# Mutating a minibinder against bacterial ubiquinol-cytochrome C reductase

The residue that stands out at this site is a histidine on a target helix, surrounded by a tyrosine and two glutamates from the binder. The target is a bacterial ubiquinol-cytochrome C reductase, or possibly one domain of it, and the binder is a 70-residue pair of helices joined by an acidic loop. All structures and binding effects here are computed, and none has been tested experimentally.

Target: MAYWLIKSEPDTWSWDQHVKKGADSWTGVRNHQAKVHLQTMKKGDKAFFYHSNEGKEIVGVSEVTKEAYIDPTDKTNAFYAVDFKAVEPLKTPVKLAALKADKNFADMVLVKNSRLSVQPVTADEWKAIRKLGGLK

Starting binder: LSEEEIERVRKEALAYFYKKNAKEYFPNQGEEEEEEEGEEEYEEEEKGYKRMMKDFEKFFRKVLRILRSQ

In silico complex, binder last:
Amino acid sequence: MAYWLIKSEPDTWSWDQHVKKGADSWTGVRNHQAKVHLQTMKKGDKAFFYHSNEGKEIVGVSEVTKEAYIDPTDKTNAFYAVDFKAVEPLKTPVKLAALKADKNFADMVLVKNSRLSVQPVTADEWKAIRKLGGLK
Amino acid sequence: LSEEEIERVRKEALAYFYKKNAKEYFPNQGEEEEEEEGEEEYEEEEKGYKRMMKDFEKFFRKVLRILRSQ
């Protein structure tokens, strides 16, 4: 079981829209490092759903339902998509500022100023953030 | 090894190779505060990726050779 974080602009694709749709393709990733991560995802892996821009907060948990395939929106066939389904919202959104202020997350990719829209999360970070978000 | 097993091993090997070597191929780590000018320089990132995958493929061929020799 691996853990991830996926970033979405809420004005383009919000958590609420994701919940309403359920399972959907995660298309449009054009970052070459994110591309590596998509290729390593396994069905059943979990991901935090992060609202970028004004939100800057983790709001939900999603799950990989289909492993990497060529992104049908990419005419060059160079990038990948993965399918996610919405699993559950956090009871309390976890803000980026709170993670930056906490030494336990100093090494987290999200905190270290990575420009990655798809990034790994350690098991310890996963557990701690679920607790902060009011989940088990 | 089946094709499915090879693909599973490849995913694990790629995750390992990236974790150990990513800074060599993607040295520019900008601040990732969403929404400003967020686009990374595509051309330099693409060159890093291509070089990493070329090196990864060499690495993975050695892994497969070892696995098949057992």

That histidine is target H32, and the binder's second helix meets it with E45, E46 and Y49. The first helix lies along target V36, T40 and K42, while the loop approaches target K56 and R115. Each variant is compared with the parent, meaning the best design so far. Residues belong to the binder unless marked as the target's.

## E35→Q

Loop residue E35 only grazes target N53. The E35→Q variant probably binds about as strongly as the parent, which stays. Q35 brushes target R115, and Y42 gains a hydrogen bond to target H32, so this loop charge seems dispensable here.

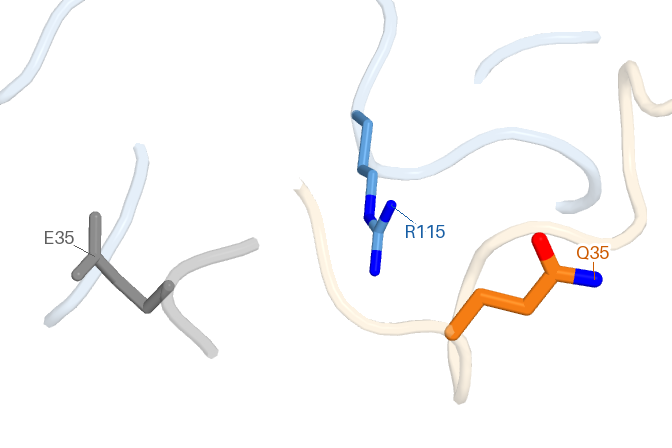
E35→Q near target R115, with the old binder laid onto the new pose, the old side chain gray, the new one orange and the target blue. Dashes in these pictures mark polar contacts in a single prediction; the discussion ignores those that don't recur across predictions.

## F26→N + E39→P

F26 in the loop rests against target Q33, while E39 in the second helix has no steady contact. Here's what the pair does to this binder: it sharply lowers predicted affinity. The variant cannot be placed reliably on the target. Losing an aromatic contact or putting proline in a helix could each be responsible.

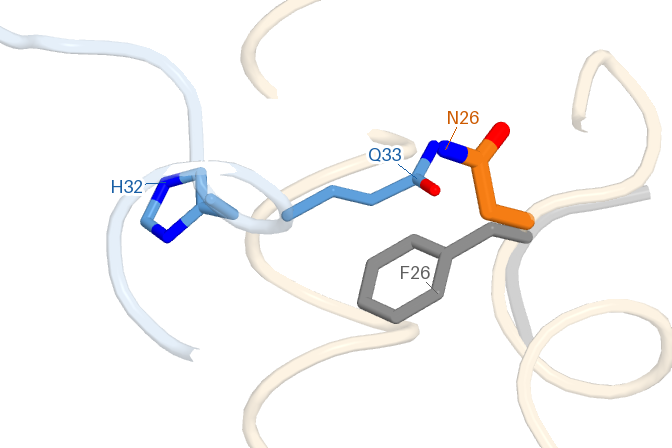
F26→N beside target H32 and Q33, with the variant laid onto the parent's pose.

## K11→M

K11, in the first helix, hydrogen-bonds to the backbone of target Q39 and M41, lies against target T40 and forms a salt bridge with target E67. Set against the parent, the modelled affinity of K11→M comes out behind.

M11 merely leans on target Q39. Although E37 gains a salt bridge to target R115, E45 and Y49 lose their hydrogen bonds. Methionine has reach but no ammonium group, so it probably cannot anchor the helix as lysine does.

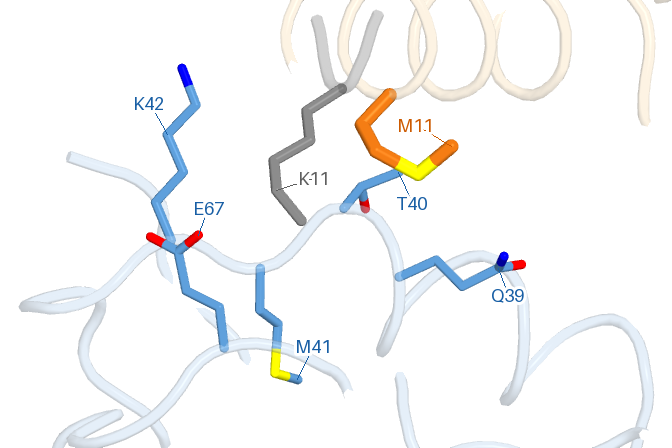
K11→M with target Q39, T40, M41, K42 and E67.

## E46→Y

E46 sits against target H32. With E46→Y, this binder is expected to bind less strongly. The tyrosine still meets the histidine, and new hydrogen bonds join E39 to target S117 and E41 to target H32, so the contacts don't explain the loss.

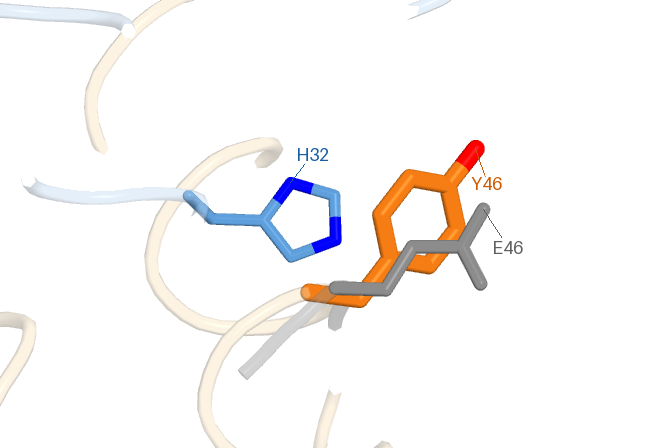
E46→Y next to target H32.

## E31→L + E39→Q

Loop residue E31 skims target N113, and E39 has no regular partner. Flagging this pair: probably indistinguishable from the parent in predicted affinity. L31 just reaches target K112 and Q39 stays free, which suggests neither contributes much in this pose.

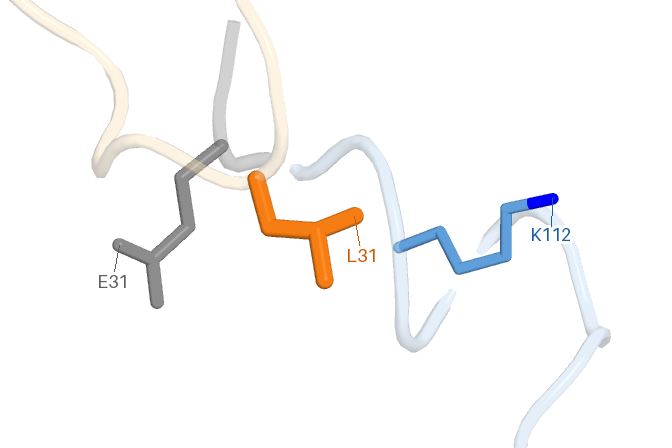
E31→L near target K112, with the old binder laid onto the new pose.

## K62→I

K62, in the second helix, makes no lasting target contact. The computed outcome of K62→I is a complex of about the same stability. Isoleucine also stays off the interface, which likely explains why.

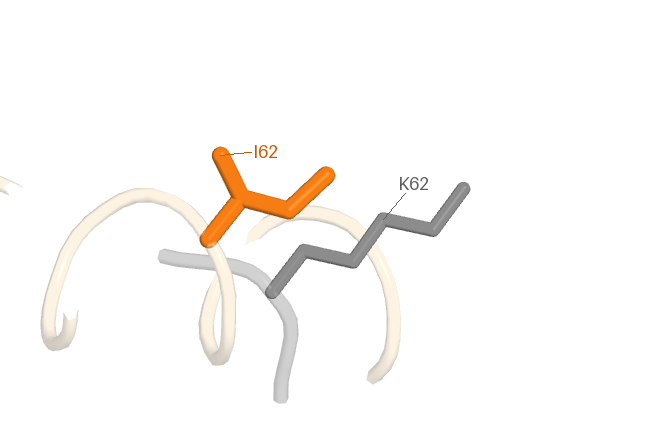
K62→I, with no target residue close enough to draw.

## L14→I + E40→Y

L14 in the first helix nestles against target V36 and T40, while E40 in the second grazes target N31 and R115. This variant is predicted to bind far less strongly, and no dependable bound arrangement emerges. Beta-branched isoleucine may fit the patch poorly, or tyrosine may crowd its neighbors, but the two effects can't be separated.

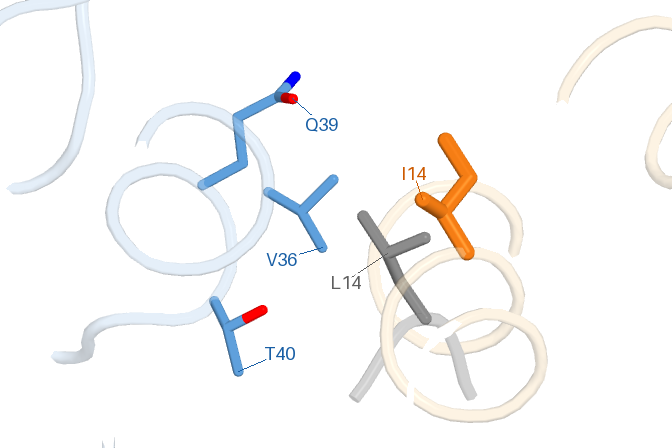
L14→I with target V36, Q39 and T40.

## E33→I + E34→S

In the loop, E33 forms a salt bridge with target K56, which E34 only brushes. What this pair does is leave predicted affinity about unchanged. I33 lightly touches target R115 and S34 has no steady partner, so the bridge appears to be worth little in this parent.

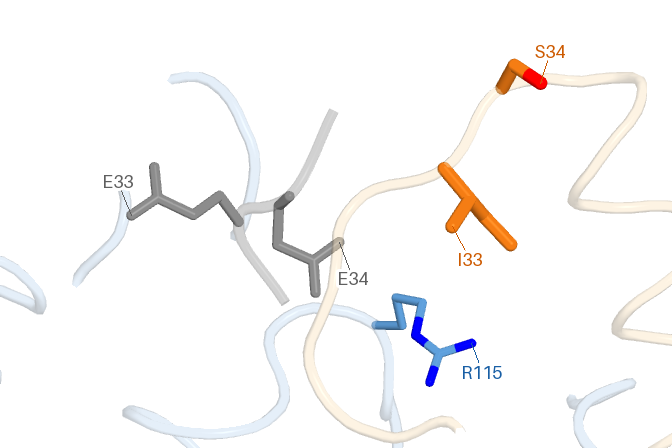
E33→I + E34→S near target R115, with the old binder laid onto the new pose.

## G30→W + M52→F

Loop residue G30 skims target N113 and R115, and M52 in the second helix contacts target V36. The variant's modelled affinity comes out about even with the parent's. W30 lies against target K112 and F52 keeps target V36. New hydrogen bonds to target H37 and N113 may be offset by lost contacts with target T40 and Q33.

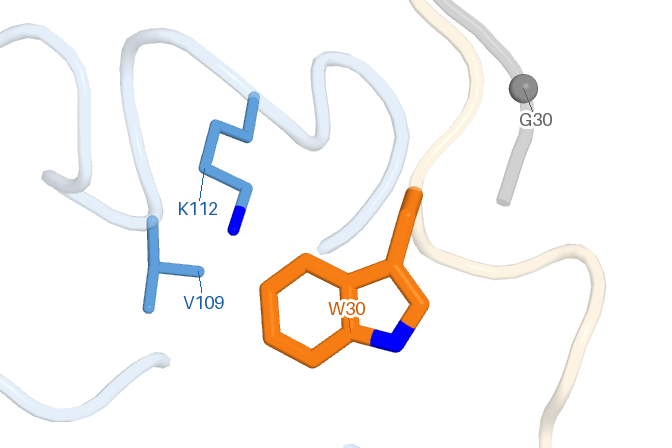
G30→W near target V109 and K112, with the old binder laid onto the new pose.

## Y49→F

Y49 fits among target H32, K35 and V36 and hydrogen-bonds to target Q39. Given Y49→F, the binder is expected to bind much less strongly. Its position on the target becomes uncertain. Only a hydroxyl has gone, so the bond to target Q39 probably helps locate the second helix.

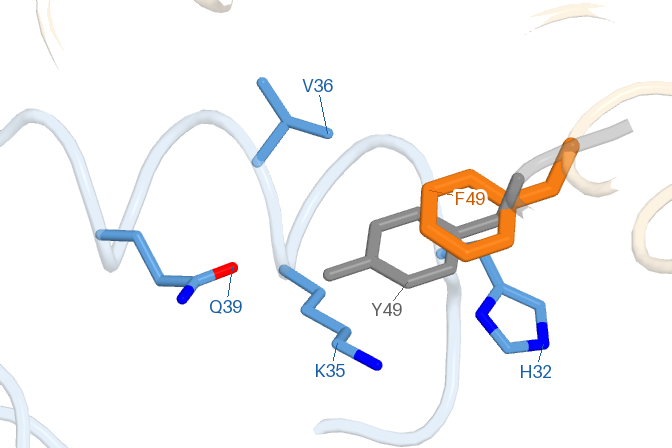
Y49→F among target H32, K35, V36 and Q39.

## E40→D

E40 makes only glancing contact with target N31 and R115. Flagging E40→D: probably no different from the parent in computed affinity. The shorter acid has no steady contact, consistent with a peripheral position. The starting design remains the parent.

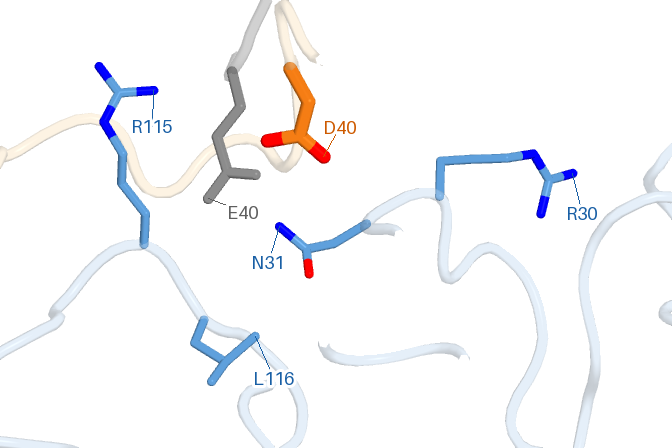
E40→D with target R30, N31, R115 and L116.

## E12→D + Y42→F

E12 in the first helix forms a salt bridge with target K42, while Y42 in the second hardly reaches target R30 and H32. The predicted outcome is a more stable complex, and both mutations carry forward.

D12 keeps the bridge, F42 settles against target H32 and F79, and Q29 gains a hydrogen bond to target Q33. Without a hydroxyl to solvate, the ring may sit more easily on this aromatic patch, though D12 could also contribute.

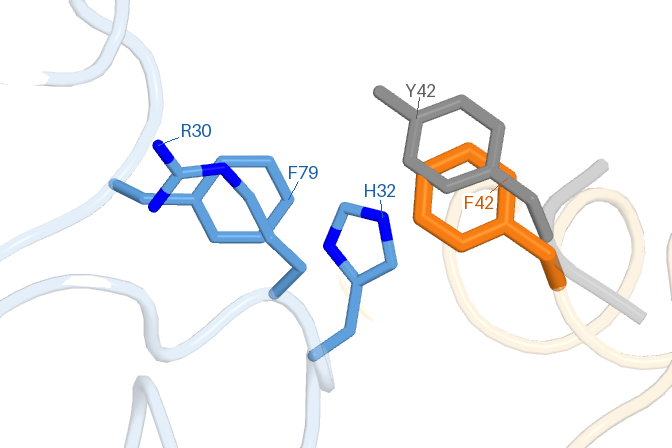
Y42→F with target R30, H32 and F79.

## E31→K

In the new parent, E31 makes a backbone-to-backbone hydrogen bond with target K112. The E31→K variant is predicted to bind more strongly and becomes the parent.

K31 pairs its backbone with that of target S114 and lies along target R115. E33 and E34 gain salt bridges to target K7 and K56 respectively, and the E35 backbone bonds to target R115. A lysine may ease repulsion within the acidic loop, letting it present its glutamates to the target's lysines.

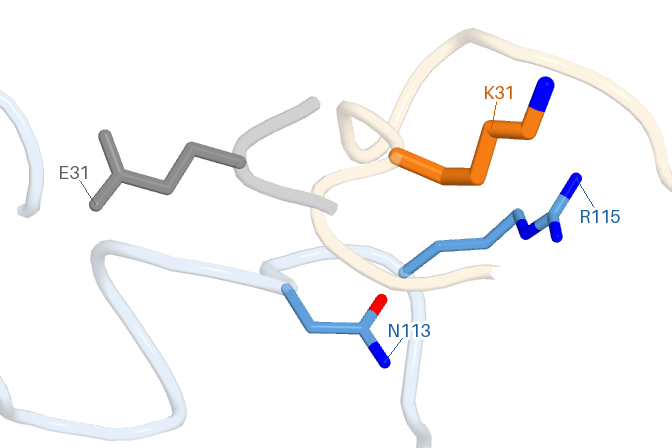
E31→K near target N113 and R115, with the old binder laid onto the new pose.

## E35→D + E46→Y

E35 now bonds through its backbone to target R115, and E46 still contacts target H32. Against the parent, this variant's computed affinity comes out far behind.

Y46 keeps the histidine contact, but D35 only grazes target R115, K31 slips off that arginine, and the E33 and E34 salt bridges vanish. E46→Y was unfavorable alone in the starting design, so D35 can't take all the blame.

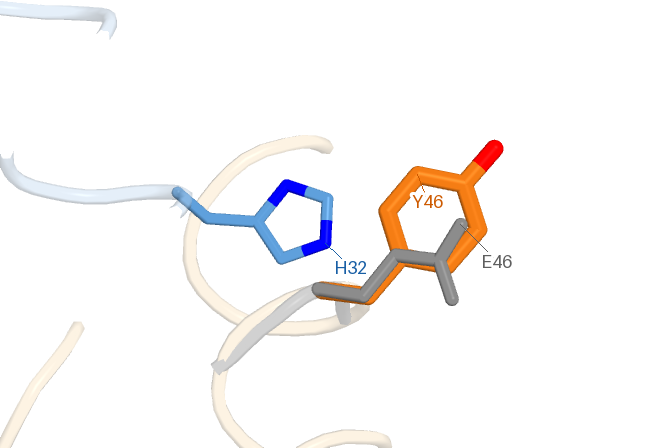
E46→Y beside target H32.

## E33→T + E34→L

E33 now forms a salt bridge with target K7 and hydrogen bonds with target Y50, N53 and S114, while E34 pairs with target K56. With these mutations, the binder is expected to bind less strongly.

T33 offers just a backbone bond to target R115, L34 finds no partner, and K31, E35 and E36 lose their hold on that arginine. Replacing both acids was tolerated earlier, so they probably matter once the loop is seated.

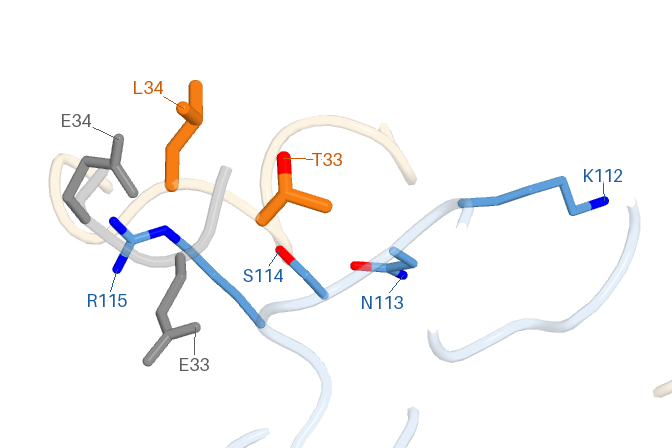
E33→T + E34→L near target K112, N113, S114 and R115, with the old binder laid onto the new pose.

## A15→G + K62→E

A15 in the first helix touches target T40, and K62 is off the interface. Flagging this pair: predicted to be tighter than the parent, so both mutations carry forward.

G15 scarcely meets target T40, L14 shifts from target T40 to Q39, F26 reaches target H32, and the K31 backbone bonds to target N113. K11 loses its bridge to target E67, and E35 its bond to target R115. Glycine may let the helix resettle, or the added negative charge may suit this basic site; neither is tested alone.

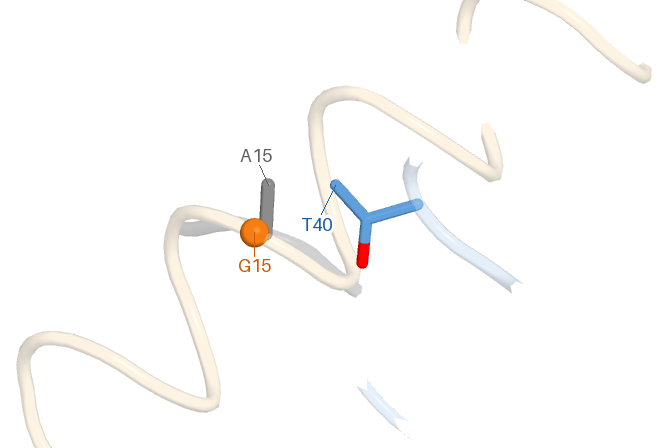
A15→G next to target T40.

## F42→L

F42 lies against target H32 and F79. The modelled outcome of F42→L is a less stable complex. Leucine only brushes target H32, and new loop contacts with target N31 and R115 apparently don't compensate. The patch probably needs a ring's reach and flat face.

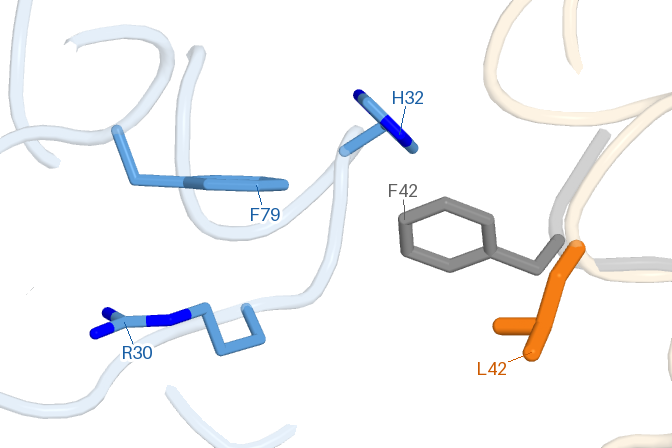
F42→L with target R30, H32 and F79.

## E37→V + E41→Q

Loop residue E37 skims target N31 and R115, while E41 in the second helix forms a salt bridge with that arginine. The pair lowers predicted affinity by a wide margin.

V37 rests on target R115, Q41 hardly touches it, K31 loses its backbone bonds to target N113 and S114, and F26 leaves target H32. Removing two acids near the arginine plausibly unseats the loop, though either mutation could dominate.

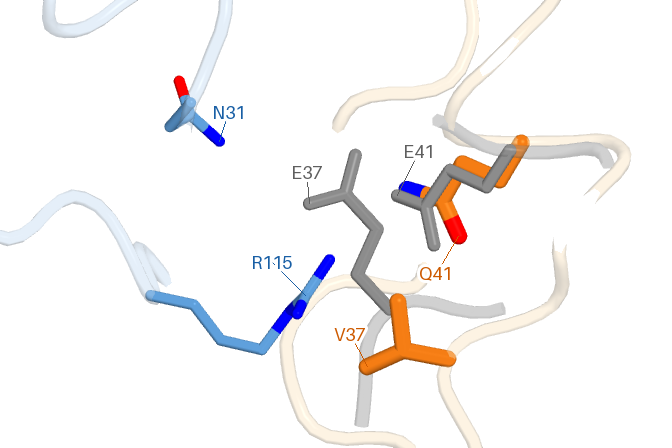
E37→V + E41→Q with target N31 and R115.

## What this target wants from a binder

The best design is E12→D + A15→G + E31→K + Y42→F + K62→E. It is predicted to bind far better than the start, with a confidently modelled interface.

Final binder: LSEEEIERVRKDALGYFYKKNAKEYFPNQGKEEEEEEGEEEFEEEEKGYKRMMKDFEKFFREVLRILRSQ

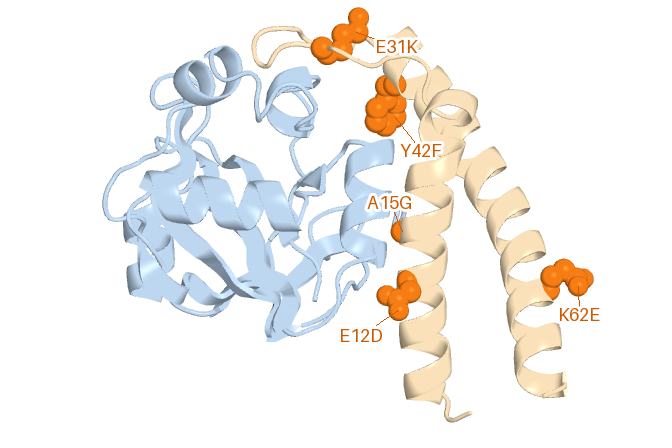
The final complex, with the target pale blue, the binder pale orange and the side chains that differ from the start as orange spheres.

The predictions favor aromatic side chains around target H32, with phenylalanine at binder position 42 and tyrosine at 49, where the hydroxyl reaches target Q39. On the first helix they favor lysine at 11 for bonding to the target backbone. The best design also retains an acid at 12 facing target K42, L14 and Y18 against target V36, and F26 against target H32 and Q33.

Along the target's basic surface, the predictions favor K31 together with acids at 33 and 34 for target K7 and K56, and the E37 and E41 pair near target R115. They disfavor neutralizing those pairs once the loop is seated, as well as methionine at 11, leucine at 42, tyrosine at 46 and phenylalanine at 49. F26→N + E39→P and L14→I + E40→Y also look worth avoiding, though that evidence applies only to the pairs.